Designing a minibinder against tropinone reductase-like 1

The target is tropinone reductase-like 1 from Pentapetalae, and the sequence used here may cover only one domain of the protein. Its binding site spans a helix, a strand and nearby loops.

Target sequence: MNGHASVVPIGKRLEGKVAIITGGASGIGESTARLFVRHGAKVIIADVQDDIGLSICRHLASHGTASFVHCDVTSDSDVKNVVDTAVSKYGKLDIMFNNAAYPAT

The starting design is a 94-residue minibinder: SREERRTLTGEVSEEAYRAAAPRQEPIPVRAEGRTLFFWNLDRPPPADPSDLDGPALYTLFEDGEVRLYDATVTPLPSAPGRAVARFTDLRLLD

Co-folded model of the target and the binder:
Amino acid sequence: MNGHASVVPIGKRLEGKVAIITGGASGIGESTARLFVRHGAKVIIADVQDDIGLSICRHLASHGTASFVHCDVTSDSDVKNVVDTAVSKYGKLDIMFNNAAYPAT
Amino acid sequence: SREERRTLTGEVSEEAYRAAAPRQEPIPVRAEGRTLFFWNLDRPPPADPSDLDGPALYTLFEDGEVRLYDATVTPLPSAPGRAVARFTDLRLLD
């Protein structure tokens, strides 16, 4: 399909990708979620901070696709649930950005 | 004259790679006396760093800022005391 004489917009390097960002309701995770959506990704924000995460998703909705899933990264069932949600909601998972595992900035 | 292409060179130790990549966590990169973090955005990082290929799209953290970069990643041959990958030719995406 890239045989078309079309121009891919600058800044859409993640177009069509589905990403999970753990720790996405704060700090570096939130900034990453915003950046990914701006570049065309569909993003799931996975965090324990429900109110903040939902608020970020509403803010990002005008720029692209974002949704929130409650996820404690120390819970295997929570992690499985967010992966399953990416597949059920967006058909795949391309990027798992495990931000919550890093020390606070 | 022609503007020269800036090259930032960073390296990843085997220990750092093997700790982060299977867990799909940002991978620490030692570059010019700093520690930066990156992530392979085109595909999950391979379990074996010799399977890294470039060019690839990466996110790098710089002191609490998140930026999206295009980069060349080069796996390095196994040798005592050597890093497992080198990152060069980083270009900031807007």

All structures and outcomes here come from computation, and no affinity has been measured. Each candidate is built on the best design so far and compared with it. Residues belong to the binder unless marked as the target's.

Candidate 1 combines E25W and T59V. Loop residue E25 lies against target N98 and Y102, while strand residue T59 grazes target F36. Predicted affinity rises, and both changes are kept. W25 rests on target A101, and V59 packs against target F36. Replacing a hydroxyl with a methyl plausibly suits that aromatic neighbour, though neither change is tested alone.

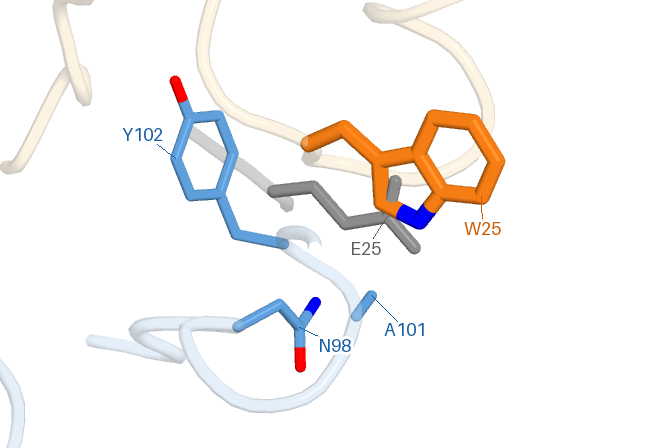
E25W, with the old side chain gray, the new one orange, and target N98, A101 and Y102 blue. Here and below, any dashes link polar atoms that lie close in one sampled model; the text goes by what most predictions agree on, which may be fewer bonds.

Candidate 2 makes W39V, at a strand position resting on target F97. Predicted affinity falls sharply. No reliable pose emerges, probably because valine cannot replace the broad surface of tryptophan.

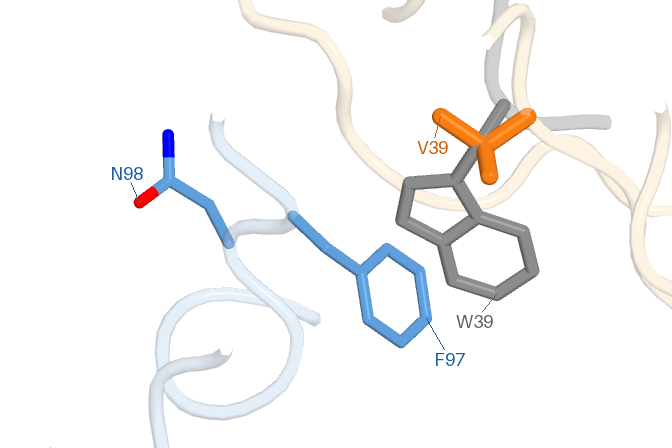
W39V beside target F97 and N98.

Candidate 3 pairs R67I with D94Q. Strand residue R67 brushes target L35, and terminal D94 forms a salt bridge with target R38. The result is a large fall in predicted affinity, with the binder's placement uncertain. Losing the charge pair may be responsible, but R67I could contribute.

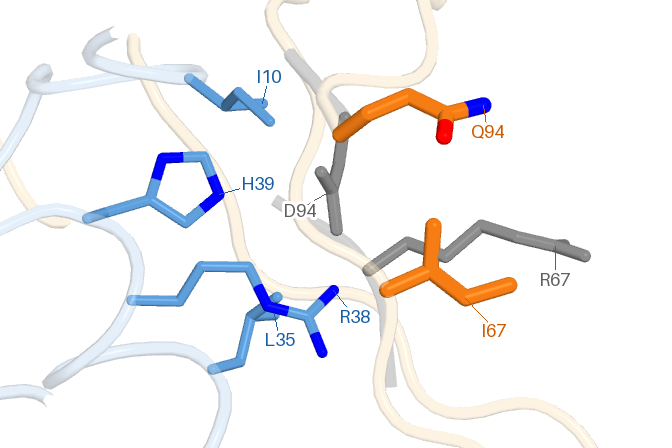
D94Q and R67I with target I10, L35, R38 and H39.

Candidate 4 joins W39V to L68D. W39 contacts target F97, while strand residue L68 sits against target L35 and H39 on the helix. Predicted affinity drops steeply, and no convincing complex forms. W39V is damaging by itself, and a charge beside target L35 is unlikely to help.

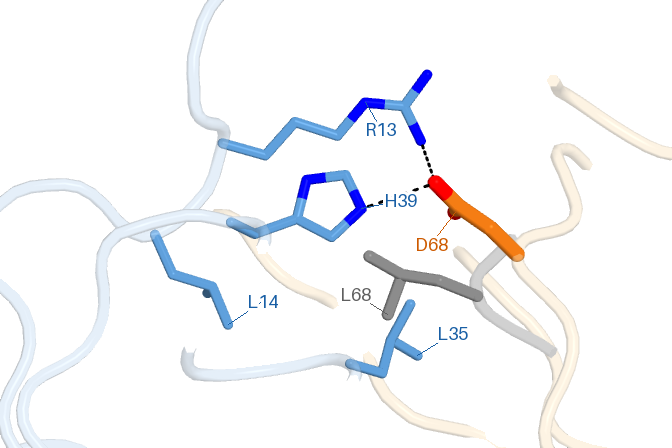
L68D among target R13, L14, L35 and H39.

Candidate 5 carries two loop changes, R2V and L41F. R2 has no lasting target contact, whereas L41 touches target F36 and I95. Predicted affinity falls. V2 stays unengaged, F41 meets target L14, and the binder shifts, separating V59 from target F36 and V66 from target T32. The ring may be too bulky for the space leucine fills.

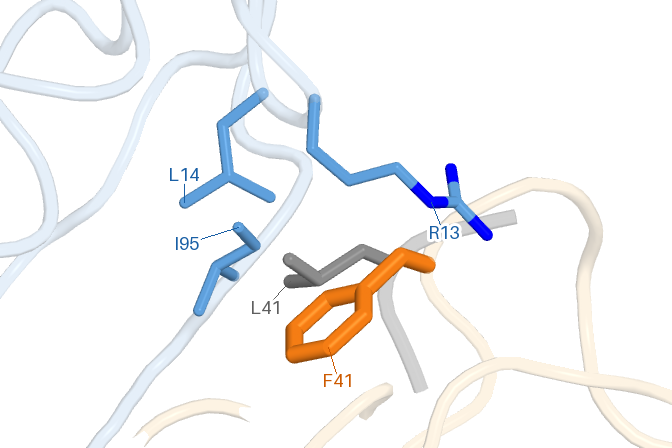
L41F near target R13, L14 and I95, with the old binder overlaid on the new pose.

Candidate 6 brings together R2I, V59F and D70Y. R2 has no regular partner, V59 contacts target F36, and strand residue D70 forms a salt bridge with target R13. Predicted affinity falls a long way, leaving no dependable pose. Crowding at position 59 and the lost charge are both plausible causes.

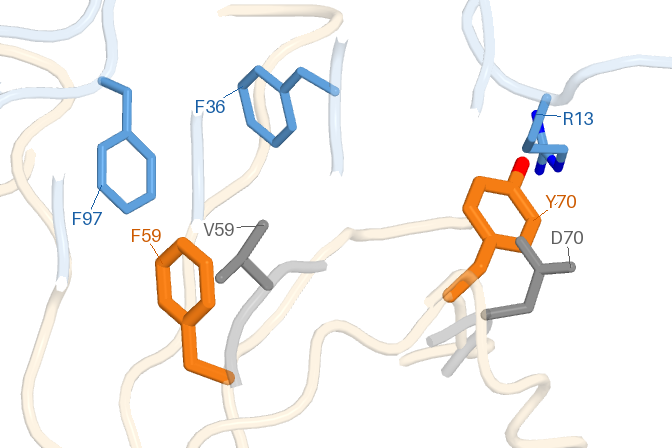
D70Y and V59F overlaid on the earlier pose, with target R13, F36 and F97.

Candidate 7 tries R2H, at the same unengaged position, with L68A, where leucine meets target L35 and H39. There is a steep fall in predicted affinity, and the binder cannot be placed with confidence. Alanine probably leaves a gap against the helix, although its effect is not separated from that of R2H.

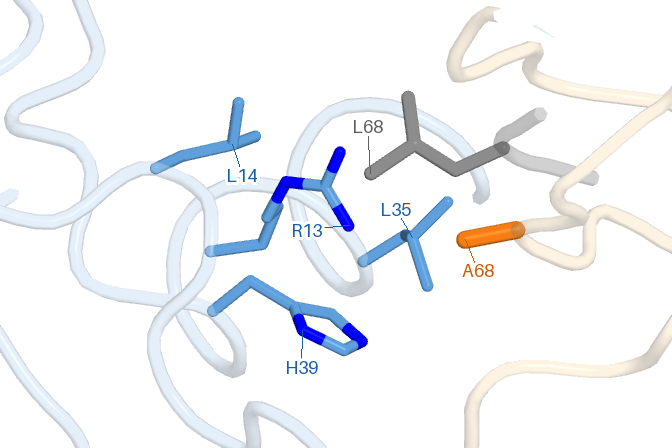
L68A with target R13, L14, L35 and H39.

Candidate 8 makes only L68I, swapping the leucine on target L35 and H39 for its isomer. Predicted affinity falls. In a shifted pose, I68 touches target L35 and F36. Both side chains are hydrophobic, so the position of the branch seems to matter.

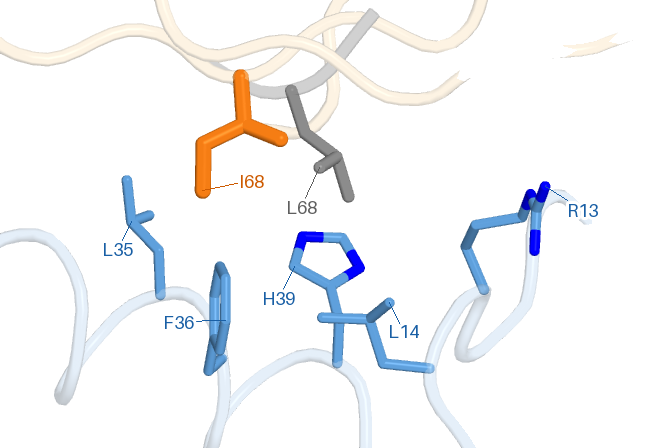
L68I near target R13, L14, L35, F36 and H39.

Candidate 9 combines P26I and L68T. Loop residue P26 leans on target Y102, and L68 on target L35 and H39. Predicted affinity drops heavily, with no trustworthy pose. Proline may be needed to shape the loop, and threonine is probably too short and polar to replace leucine.

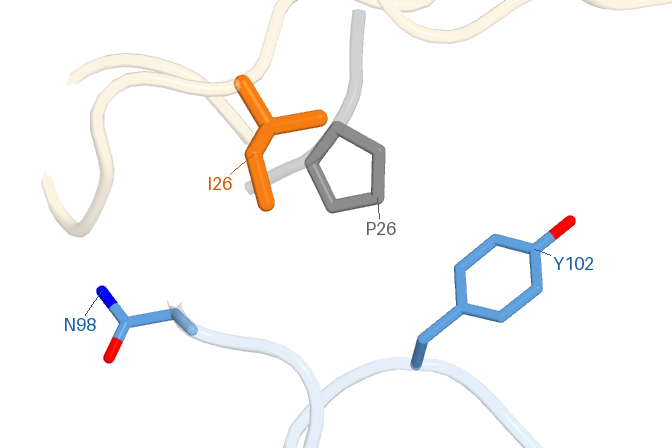
P26I overlaid on the earlier pose, beside target N98 and Y102.

Candidate 10 contains L41F, L57T and D94S. L41 contacts target F36 and I95, strand residue L57 lies along target R13, and D94 pairs with target R38. Predicted affinity goes down. F41 touches target L14 and I95, T57 hydrogen-bonds to target R13, and S94 only skims target R38 and H39. As the pose moves, W39 reaches target F36, but R23 loses its backbone hydrogen bond to target N98. The new contacts apparently do not repay the losses, which include a salt bridge.

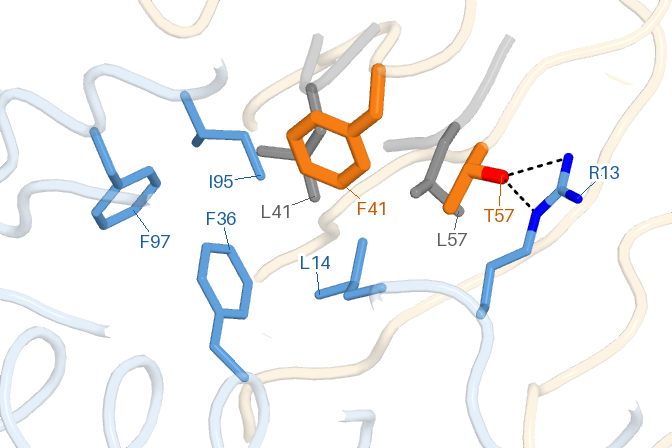
L41F and L57T with target R13, L14, F36, I95 and F97.

Candidate 11 tests L41W alone, again replacing the leucine against target F36 and I95. Predicted affinity falls, and the pose becomes uncertain. Together with both L41F candidates, this suggests that aromatic rings fit poorly here.

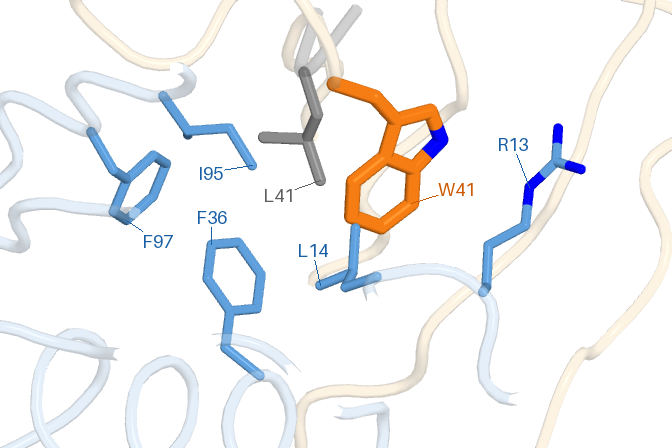
L41W among target R13, L14, F36, I95 and F97.

Candidate 12 makes three strand changes, F37L, F61W and D70E. F37 contacts target Y102, F61 contacts target I28, and D70 pairs with target R13. Predicted affinity rises, so all three carry forward. L37 and W61 keep the same partners, while E70 has no steady contact. The pose shifts, letting W39 touch target I28 and hydrogen-bond to the backbone of target N98, although L57 leaves target R13 and V66 leaves target T32. Better seating of W39 may explain the gain, but no single change can claim it.

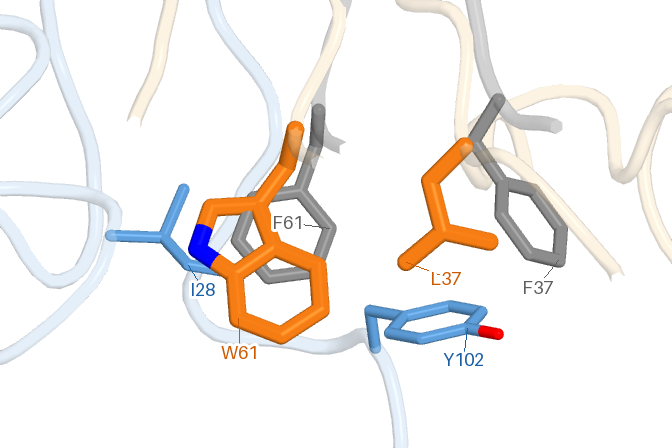
F61W and F37L with target I28 and Y102.

Candidate 13 pairs Q24K with Y58P. Loop residue Q24 grazes target N98, and strand residue Y58 has no consistent target contact. A large fall in predicted affinity follows. K24 meets target D94, and P58 remains unengaged. The shifted binder gains backbone hydrogen bonds to target K17 and R38, but W25 and P26 leave target Y102. Proline lacks a backbone NH and may disrupt the strand.

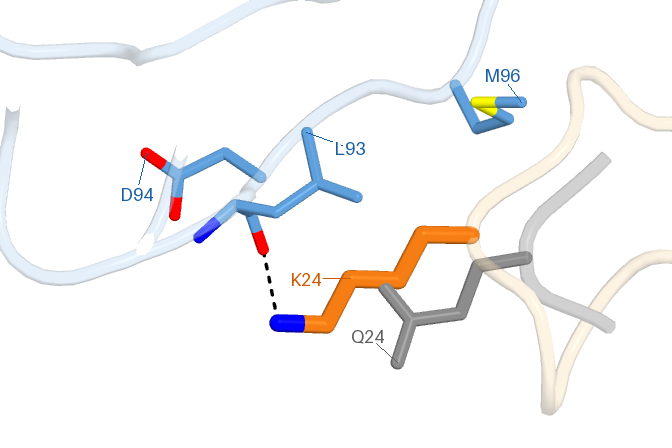
Q24K near target L93, D94 and M96, with the old binder overlaid on the new pose.

Candidate 14 carries S1E, P26S and T35P. S1 brushes target I10, P26 rests on target Y102, and strand residue T35 has no steady partner. Predicted affinity falls sharply. Neither E1 nor P35 engages the target. S26 hydrogen-bonds to the backbone of target M96 and N98 and touches target F97, but W25 and L37 lose target Y102. Removing a loop proline or adding one to a strand could drive this rearrangement.

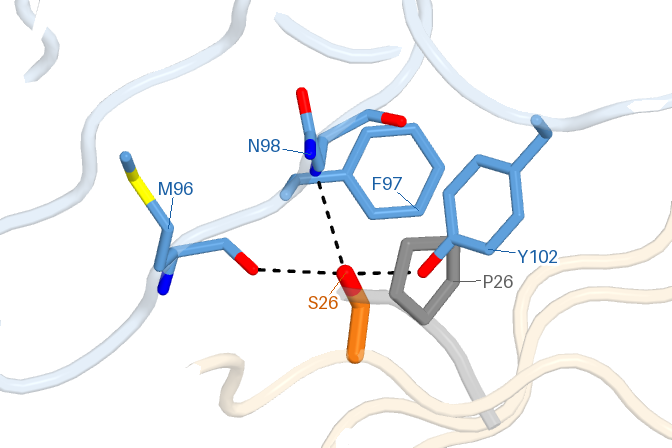
P26S near target M96, F97, N98 and Y102, with the old binder overlaid on the new pose.

Candidate 15 makes D53R, at a loop position without lasting target contact. Predicted affinity rises, making this the best design so far. R53 has no steady partner either, yet W25 gains a hydrogen bond to the backbone of target A100, L57 regains target R13, and L68 reaches target L14. The effect appears indirect, and the contacts do not reveal its cause.

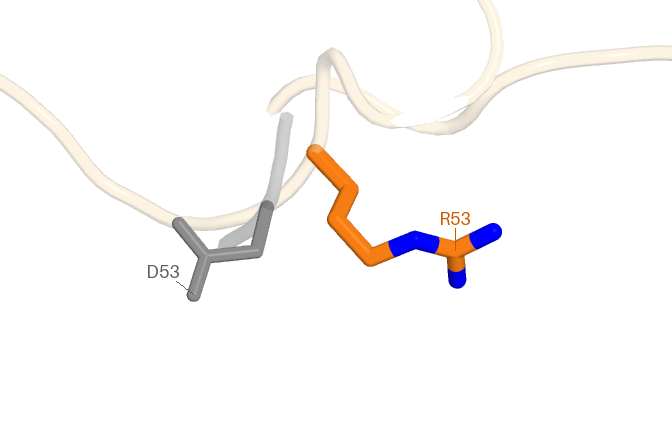
D53R, with no target residue close enough to draw.

Candidate 16 combines T35P and W39V. T35 is unengaged, while W39 contacts target I28 and F97 and hydrogen-bonds to target N98. Predicted affinity drops steeply. P35 finds no partner, and V39 merely grazes target I95. In the shifted pose, V66 reaches target I28, but W25, L37 and L41 all lose contacts. This fits the earlier cost of removing tryptophan, perhaps compounded by proline.

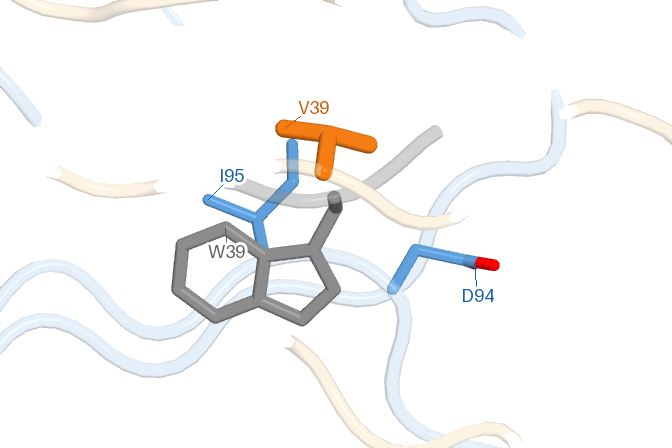
W39V near target D94 and I95, with the old binder overlaid on the new pose.

Candidate 17 brings together S1E, S13P and P26S. Neither S1 nor strand residue S13 now contacts the target steadily, and P26 lies on target Y102. Predicted affinity falls far. E1 stays free, P13 skims target Y102, and S26 again engages target M96, F97 and N98. The binder shifts, and W25 loses target A100, A101 and Y102. Once more, extra hydrogen bonds seem a poor trade for the loop's packing, though the new proline may share the blame.

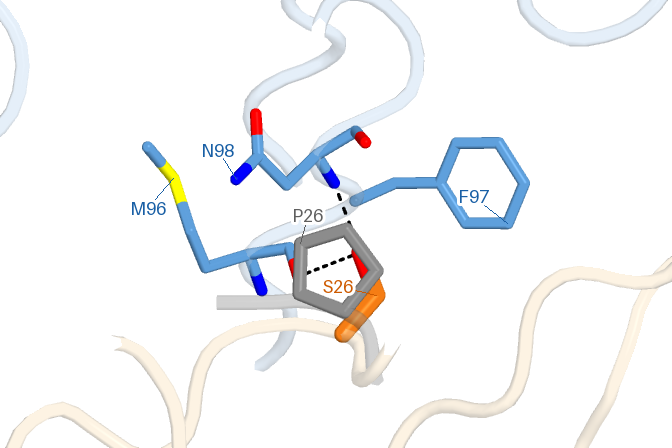
P26S near target M96, F97 and N98, with the old binder overlaid on the new pose.

The best design overall is candidate 15, carrying E25W, F37L, D53R, T59V, F61W and D70E. Its predicted affinity is far above that of the starting design, and its interface is modelled with confidence.

Final sequence: SREERRTLTGEVSEEAYRAAAPRQWPIPVRAEGRTLLFWNLDRPPPADPSDLRGPALYVLWEDGEVRLYEATVTPLPSAPGRAVARFTDLRLLD

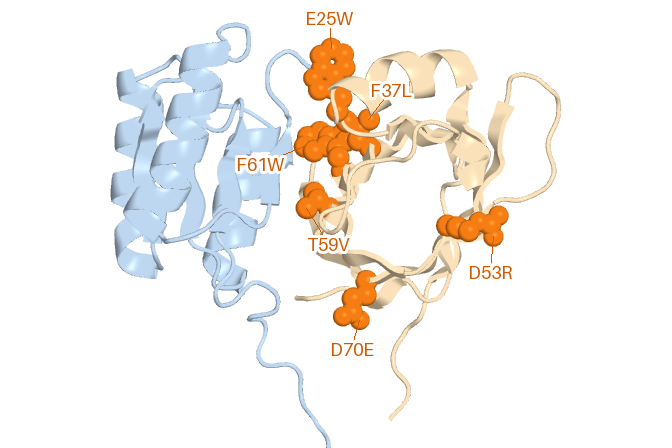
The final complex, with the target pale blue, the binder pale orange and changed side chains as orange spheres.

The predictions favor a hydrophobic binder face with closely fitted side chains. Position 39 prefers tryptophan, which spans target I28 and F97 and hydrogen-bonds to the backbone of target N98. Leucine suits position 68, against target L14, L35 and H39. Moderately sized L41 and V59 cover target F36 and F97, while aromatic W61 meets target I28. Around target Y102, the favored arrangement is a large W25, a rigid P26 and a nonpolar L37.

Acidic residues complete the final model, where E70 forms a salt bridge with target R13 and D94 with target R38. Arginine is favored over aspartate at position 53 despite lacking steady contact. The predictions argue against shrinking W39, replacing L68 or placing an aromatic ring at position 41. Less directly, since these changes always come with others, they also discourage removing P26, neutralizing the two acids or putting proline into a strand.